# An antibody Fv against a tail assembly chaperone

The surface we are covering belongs to a tail assembly chaperone, and it is mostly helical, a greasy patch with charged residues around its rim.

Target sequence: MILQTANGPKEIKVADLDFTNLMCDLEDHDVDVMGLLDDDTRENMKIFKTIRAIIAVLTGTKDLTKAGKILSEHLKYGGSMDEVMEAFTEAMKTAGFGEEAEEPPKSGGKKTKAATE

Starting Fv: VH: DVQLQESGPSLVKPSQTLSLTCSVTGDSVSKKFWSWIRKFPGNRLEYMGYVFITGSSSYNPSLKSRISITRDTSKNQYYLDLNSVTTEDTATYYCANGWLEYWGQGTLVTVSA VL: DIVLTQSPATLSVTPGNSVSLSCRASQSDEMAFHWYQQKSHESPRLLIKFVSILDSGIPSRFSGSGSGTDFTLSINSVETEDFGMYFCQQSDFPRATFGGGTKLEIK

Co-folded model of the target and the binder:
């Protein structure tokens, strides 16, 4: 993941992270990672708090306020929210989470038979 | 250059399902999350929900019993289905990226007998 | 849900003058706060993200500020292209909400 800063771009090597420790660190910031994977609980998820927690863990700040400042700087210097989400999603897929075809079916506004696999 | 385009019927009868398609060009539906928003007569905007990067979806609780947002990554499209519509669902419907940074042109859907 | 109250509902201004639009949130929390412009028959256009960050391509006469529950969009030296609707928005997805809008019109 590339974070944009006032001093130029900074690379965070997401592929080298231990996903188990990442999950534990996210729980320490009250991020429900299973809520990202479970349709029934996602409706209550604070997506911007989740993004700040992801940044906190990936940068090692351990402070959501500092993570928020890092995010704001990233956006100010041309970075995108999508870059952060793509990096997190790739980390989850590498660890075997979040594969679309293997999620259990859940109730929704339409039958989810494509997702029942 | 990313473009989003809503398509579907402009007139739907009460009790039917409103079904809309958002076609995305210049970006990948599978790599981002994508939103639906509607604007009622009188300039009230309502966030409806999103389909997430994993293909799972999340909805405004006010709509959860009636709404479904899905995607087809092979067509680079995502969809809105709103069941059991009434005249109060008459609105302009927008697709947008998940962060609401860029929006489609909008499509007016009228619910009338 | 977080209610966003915009004031005034309508603001009449002569081009060249400066204006401020108000948005008040019903509660303070860790929400992201944004401003949109919508002209007749157009889609909403993001102006200001995260209270004060100008979106790419937005003229520098637009600025945002605020803290707690009170947020302001300022337009320095209004131009004729600026007339239209302005909405504030908080991004507690999927419970995101919008303000009721302020119409900026020519005096």
């Amino acid at each position: 993941m590339i974070l944009q800063t006032a001093n130029g771009p900074k690379e965070i090597k997401v592929a080298d992270l231990d996903f188990t420790n990442l999950m534990c660190d996210l729980e320490d910031h009250d991020v429900d990672v299973m809520g990202l994977l479970d349709d029934d609980t996602r409706e209550n998820m604070k997506i911007f708090k989740t993004i700040r927690a992801i940044i906190a863990v990936l940068t090692g700040t351990k402070d959501l306020t500092k993570a928020g400042k890092i995010l704001s700087e990233h956006l100010k210097y041309g970075g995108s929210m999508d870059e952060v989400m793509e990096a997190f999603t790739e980390a989850m897929k590498t660890a075997g989470f979040g594969e679309e075809a293997e999620e259990p079916p859940k109730s929704g506004g339409k039958k989810t038979k494509a997702a029942t696999e | 250059d990313v473009q989003l385009q809503e398509s579907g019927p402009s007139l739907v009868k009460p009790s039917q399902t409103l079904s809309l398609t958002c076609s995305v060009t210049g970006d990948s539906v599978s790599k981002k999350f994508w939103s639906w928003i509607r604007k009622f007569p009188g300039n009230r905007l309502e966030y409806m929900g999103y389909v997430f990067i994993t293909g799972s979806s999340s909805y405004n609780p006010s709509l959860k019993s009636r709404i479904s947002i899905t995607r087809d990554t092979s067509k680079n499209q995502y969809y809105l289905d709103l069941n059991s519509v009434t005249t109060e669902d008459t609105a302009t419907y927008y697709c947008a990226n998940g962060w609401l940074e860029y929006w489609g042109q909008g499509t007016l859907v009228t619910v009338s007998a | 849900d977080i209610v966003l109250t915009q004031s005034p509902a309508t603001l009449s201004v002569t081009p060249g003058n400066s204006v401020s639009l108000s948005c008040r949130a019903s509660q303070s929390d860790e929400m992201a706060f944004h401003w949109y412009q919508q002209k007749s028959h157009e889609s909403p256009r993001l102006l200001i993200k995260f209270v004060s960050i100008l979106d790419s391509g937005i003229p520098s006469r637009f600025s945002g500020s605020g803290s707690g529950t009170d947020f302001t969009l300022s337009i320095n030296s209004v131009e004729t292209e600026d007339f239209g609707m302005y909405f504030c928005q908080q991004s507690d997805f999927p419970r995101a909400t919008f303000g009721g809008g302020t119409k900026l019109e020519i005096k």

The target's Ile47, Phe48, Leu75, Met81 and Met85 help form the patch, with Arg42, Glu43 and Asp82 at the edges. Numbering runs sequentially along each chain. Binder residues carry a VH or VL label, and unlabelled ones are the target's. Everything we say about binding is a prediction from modelled structures, with nothing measured.

## VL F93W

Our first candidate, VL F93W in CDR-L3, is expected to help. Tryptophan rests against Ile47, as phenylalanine did. The Fv moves a little, and Glu43 trades a salt bridge with VH Lys64 for contact with VH Ser58. A broader ring may cover the hydrophobic surface better, though the contacts leave the reason open. We carry it forward.

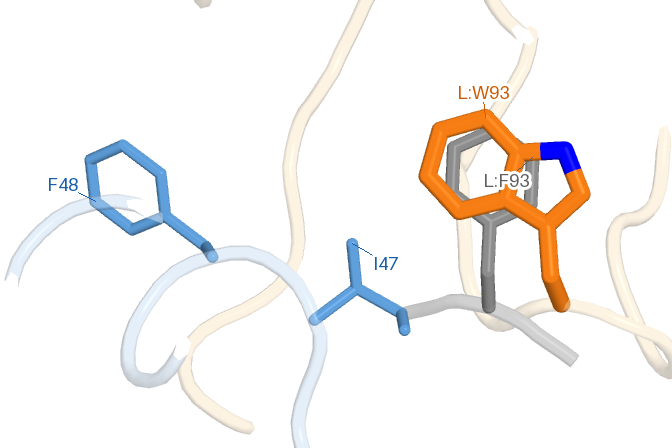
VL F93W beside Ile47 and Phe48, with the old side chain gray, the new one orange and target residues blue. These views use one predicted model apiece and draw its polar contacts as dashes; the description keeps to bonds found in a majority of the models.

## VL F50L and VL S91D

Together, VL F50L and VL S91D are expected to make little difference. In CDR-L2, VL Leu50 keeps the ring's contacts with Phe48 and Leu75 but exchanges Met81 for Leu71. In CDR-L3, VL Asp91 meets Phe48, where serine only grazed Ile47. Gains and losses may cancel, and we keep neither replacement.

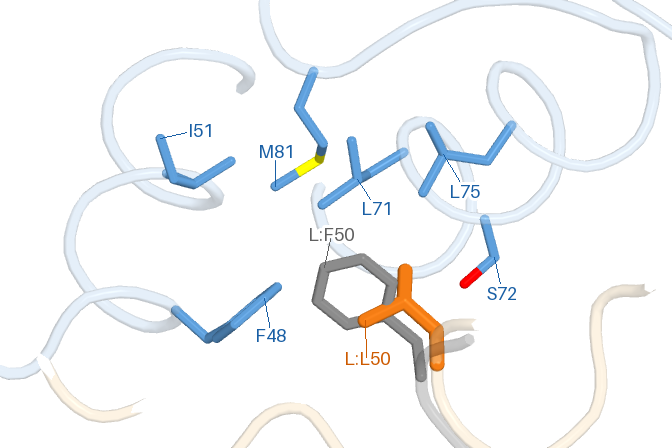
VL F50L with Phe48, Leu71, Leu75 and Met81.

## VH Y50W and VH S56Q

The CDR-H2 pair VH Y50W and VH S56Q is expected to hurt. VH Tyr50 lay against Arg42 and hydrogen-bonded to it, while tryptophan merely brushes it. VH Gln56 gives up serine's hydrogen bond to Asp39 for one to the Leu37 backbone. Either larger side chain could be upsetting this polar edge.

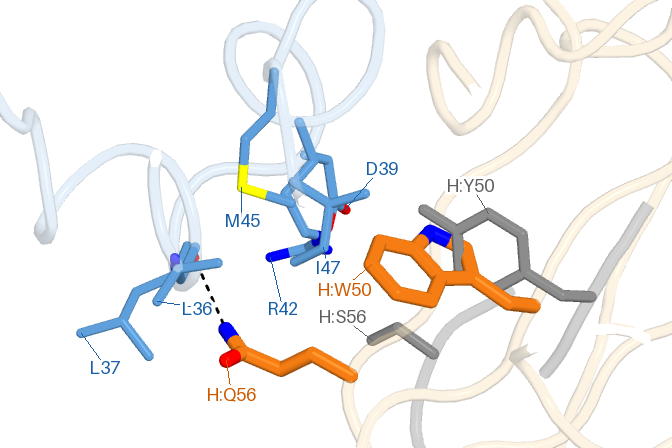
VH Y50W and VH S56Q near Leu37, Asp39 and Arg42.

## VH Y50H and VH S58Q

We expect VH Y50H with VH S58Q to hurt badly. Histidine loses tyrosine's hold on Arg42 and finds no lasting partner. Glutamine drops serine's hydrogen bond to Glu43 and only skims Met45. VH Phe52 and VH Ser56 lose contacts too, so much of CDR-H2 seems to let go.

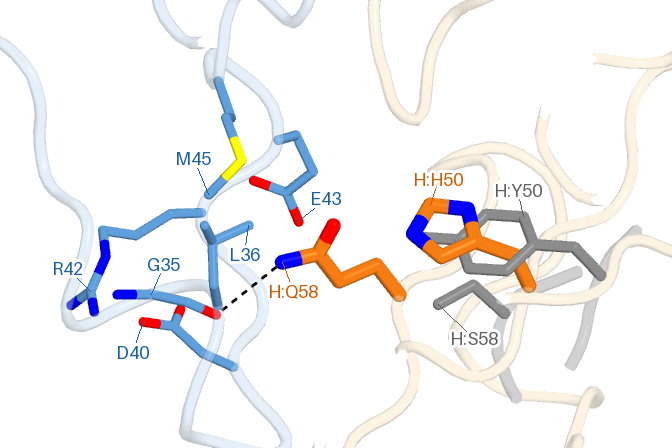
VH Y50H and VH S58Q near Arg42, Glu43 and Met45.

## VH Y50D and VL E30L

Combining VH Y50D with VL E30L is expected to hurt severely. No reliable binding arrangement emerges, so we can only say what is removed: the tyrosine that held Arg42, and the CDR-L1 glutamate that formed a salt bridge with Arg52. We cannot divide the blame.

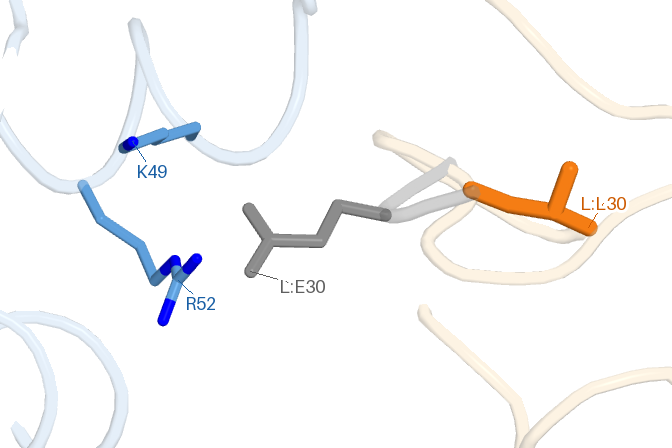
VL E30L with Lys49 and Arg52, the variant overlaid on the earlier design's pose.

## VL I53T

On its own, VL I53T is expected to hurt a great deal. This CDR-L2 isoleucine lay along Ser72, Leu75 and Lys76, and with threonine the Fv cannot be placed with confidence. A shorter, more polar side chain probably covers that helix poorly.

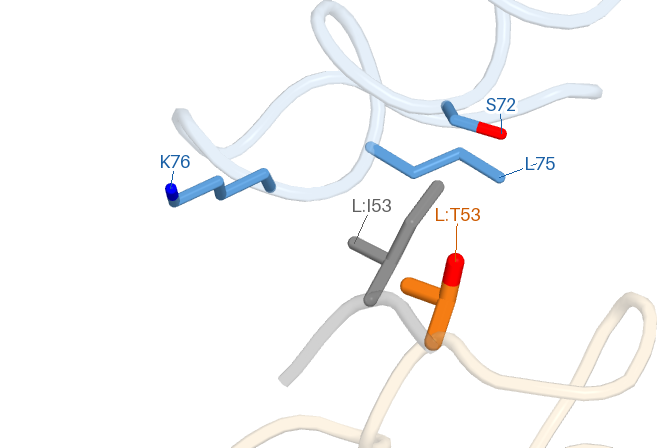
VL I53T beside Ser72, Leu75 and Lys76.

## VH E101I and VL F50V

The candidate with VH E101I and VL F50V is expected to hurt. Isoleucine in CDR-H3 removes a negative charge near Asp82 but makes no stable contact. VL Val50 retains Leu75 and loses Phe48 and Met81. That lost hydrophobic cover may outweigh any relief from repulsion.

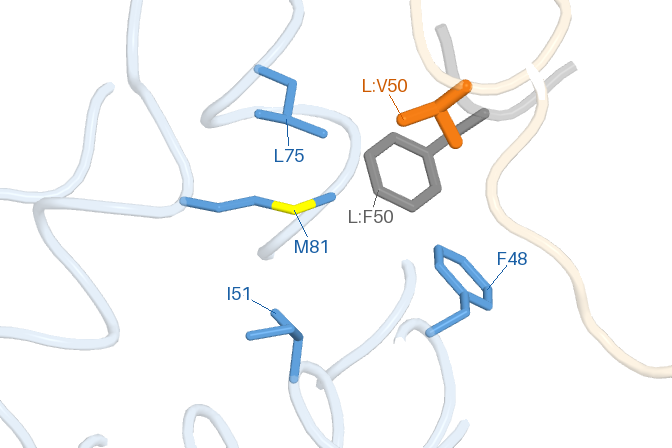
VL F50V with Phe48, Ile51, Leu75 and Met81.

## VL S91L

Next, VL S91L is expected to help. Like serine, leucine only grazes Ile47, but the Fv settles differently. VH Glu101 gains a hydrogen bond to Ser80, and VH Lys32 switches its salt bridge from Asp82 to Glu86, while VH Phe52 leaves Met85. The benefit may therefore be indirect. Added to VL Trp93, this gives the best design so far.

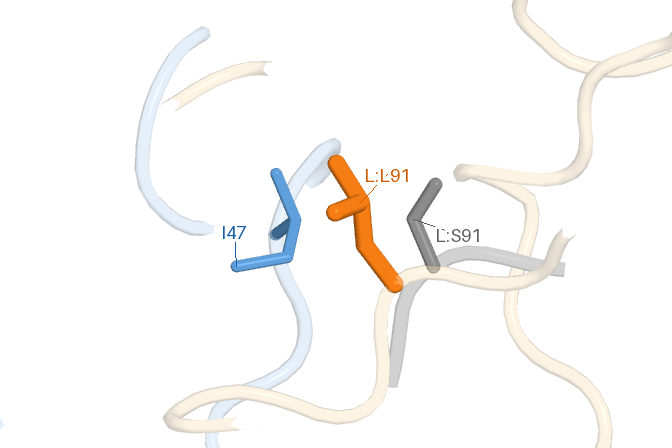
VL S91L beside Ile47.

## VL L54F

VL L54F, in CDR-L2, is expected to hurt substantially. Leucine just reached Lys76, and phenylalanine has no consistent target contact. Across the interface, VH Lys32 returns from Glu86 to Asp82 and VH Glu101 loses side-chain contact with Met81. The ring may disturb its own loop, but the local contacts don't explain so large an effect.

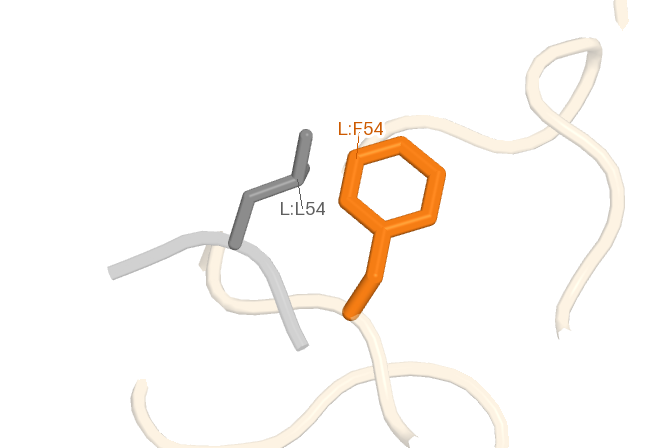
VL L54F, with no target residue close enough to draw.

## VL L91G

Removing a side chain with VL L91G is expected to hurt. Leucine's light touch on Ile47 becomes a faint one on Phe48, and the Fv adopts a different orientation. Since leucine also beat serine, its bulk may help seat the binder. VL Leu91 stays.

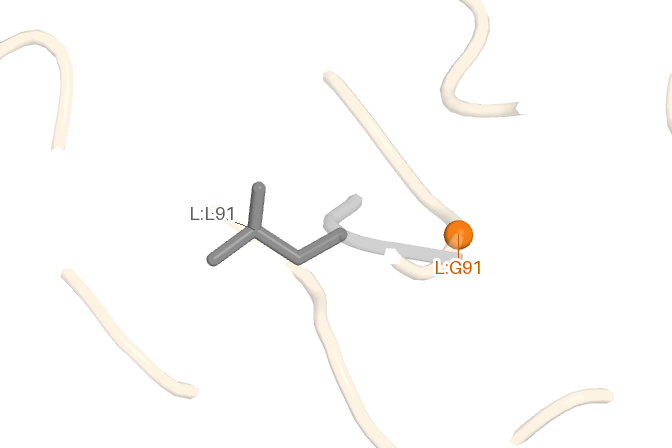
VL L91G, with the old binder overlaid on the new pose and no target residue within drawing range.

## VL W93Y

We expect VL W93Y to hurt. In the best design so far, this tryptophan spans Leu36, Arg42, Met45 and Ile47, whereas tyrosine just skims Glu43. VH Glu101 also loses its bond to Ser80. With phenylalanine outdone too, a single ring appears too small for this spot.

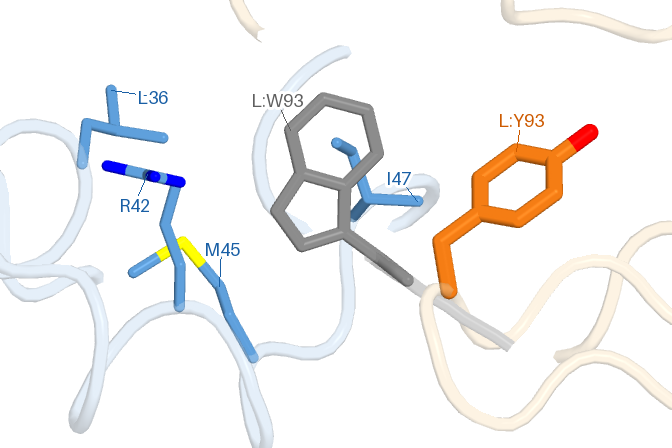
VL W93Y with Leu36, Arg42, Met45 and Ile47.

## VH E101Y

The replacement VH E101Y is expected to hurt severely. Despite the like charge of nearby Asp82, the glutamate hydrogen-bonds to Ser80 and the Met81 backbone. Tyrosine yields no dependable model of the complex. Presumably the carboxylate suits these donors in a way that a bulky ring cannot.

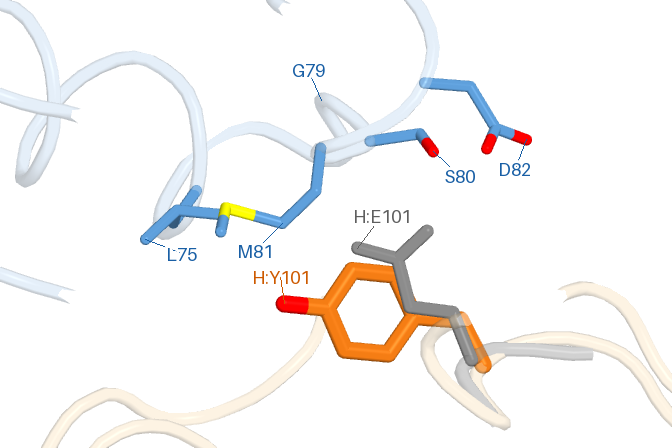
VH E101Y near Ser80, Met81 and Asp82, the variant overlaid on the earlier design's pose.

## VH W99F

Shrinking the CDR-H3 ring with VH W99F is expected to hurt. Phenylalanine touches the same residues as tryptophan: Ile47, Met81, Asp82 and Met85. Around it, though, the salt bridge from VH Lys32 to Glu86 breaks and VL Ile53 leaves Ser72, even as other contacts form. The larger ring may simply fill this space better.

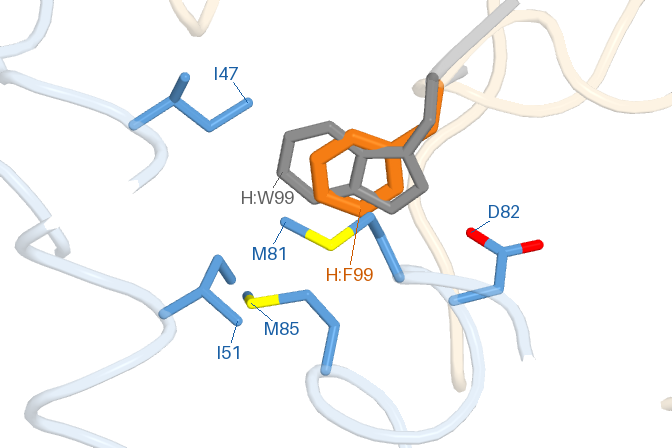
VH W99F among Ile47, Ile51, Met81, Asp82 and Met85.

## VL W93D

Introducing a charge with VL W93D is expected to hurt. Aspartate keeps Met45 but loses Leu36, Arg42 and Ile47, and lands beside the similarly charged Glu43. VH Glu101 again slips off Ser80. This fits our inference that the site favors a broad, largely nonpolar surface.

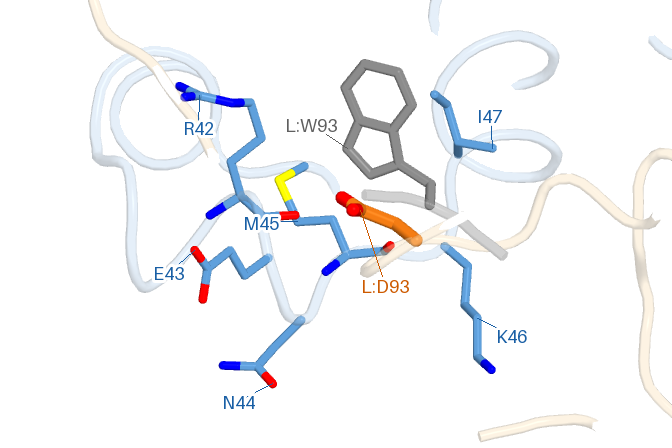
VL W93D near Arg42, Glu43, Met45 and Ile47, with the old binder overlaid on the new pose.

## VL F50P

With VL F50P, the change is expected to hurt greatly. Proline still meets Phe48, Leu75 and Met81 but loses phenylalanine's contact with Ile47, and VH Glu101 loses its hydrogen bonds to Ser80 and Met81. Proline's short reach and constrained backbone may reseat the whole Fv. We keep VL Phe50.

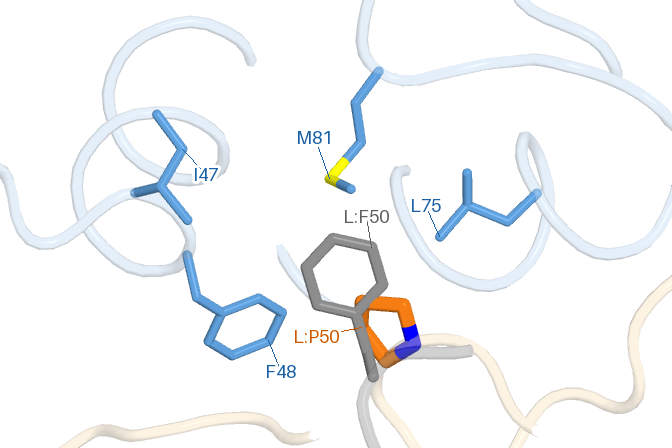
VL F50P with Ile47, Phe48, Leu75 and Met81.

## VL F33L and VL P94A

The pairing of VL F33L and VL P94A is expected to help. Neither residue at VL position 33, in CDR-L1, has a stable target contact. In CDR-L3, proline only brushed Arg42, while VL Ala94 hydrogen-bonds to Glu43 through its backbone, plausibly using the amide hydrogen that proline lacks. VL Leu91 now rests on Ile47 as VL Ala32 leaves it. We cannot credit either replacement alone, and both go forward.

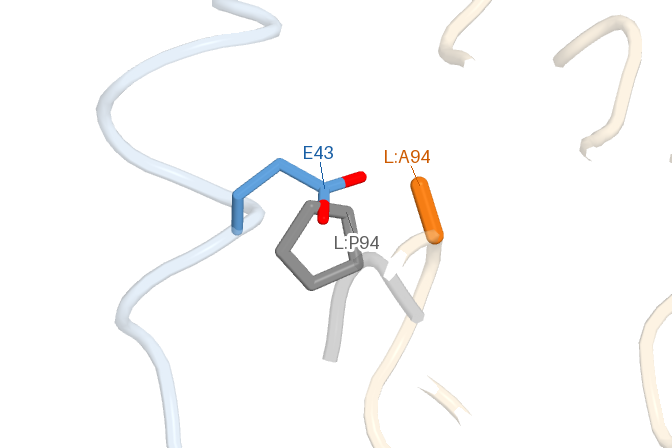
VL P94A beside Glu43, with the old binder overlaid on the new pose.

## What this target wants

The best design overall carries VL F33L, S91L, F93W and P94A. It is predicted to bind far better than the starting Fv, with moderate confidence in the modelled interface.

Final Fv: VH: DVQLQESGPSLVKPSQTLSLTCSVTGDSVSKKFWSWIRKFPGNRLEYMGYVFITGSSSYNPSLKSRISITRDTSKNQYYLDLNSVTTEDTATYYCANGWLEYWGQGTLVTVSA VL: DIVLTQSPATLSVTPGNSVSLSCRASQSDEMALHWYQQKSHESPRLLIKFVSILDSGIPSRFSGSGSGTDFTLSINSVETEDFGMYFCQQLDWARATFGGGTKLEIK

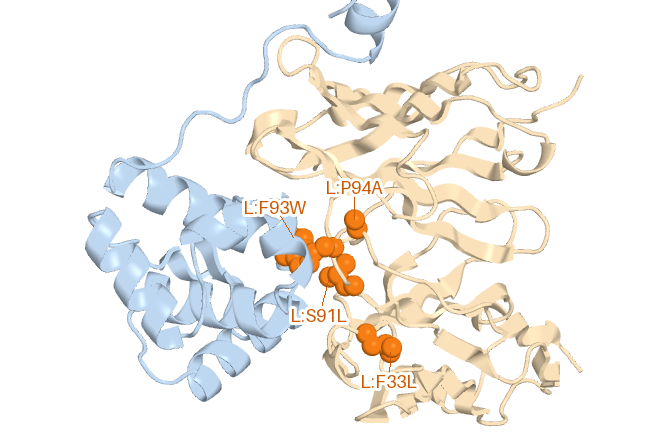
The whole final complex, with the target pale blue, the binder pale orange and side chains that differ from the start as orange spheres.

The predictions favor large hydrophobic side chains over the greasy patch: VH Trp99 against Ile47, Met81 and Met85, VL Trp93 between Leu36 and Ile47, and VL Phe50 over Phe48 and Leu75. Leucine is tolerated at VL position 50, at least alongside VL Asp91. VL Ile53 and VL Leu91 complete the cover.

At the rim, they favor well-placed hydrogen bonds, from VH Glu101 to Ser80 and Met81, from the VL Ala94 backbone to Glu43, and from VH Tyr50 to Arg42. Every candidate without that tyrosine fares worse, though each carries a second replacement.

They argue against shrinking the tryptophans, making VL position 53 polar, and putting proline at VL position 50 or glycine at VL position 91. Nor is bulk welcome everywhere: avoid new aromatic rings at VH position 101 and VL position 54.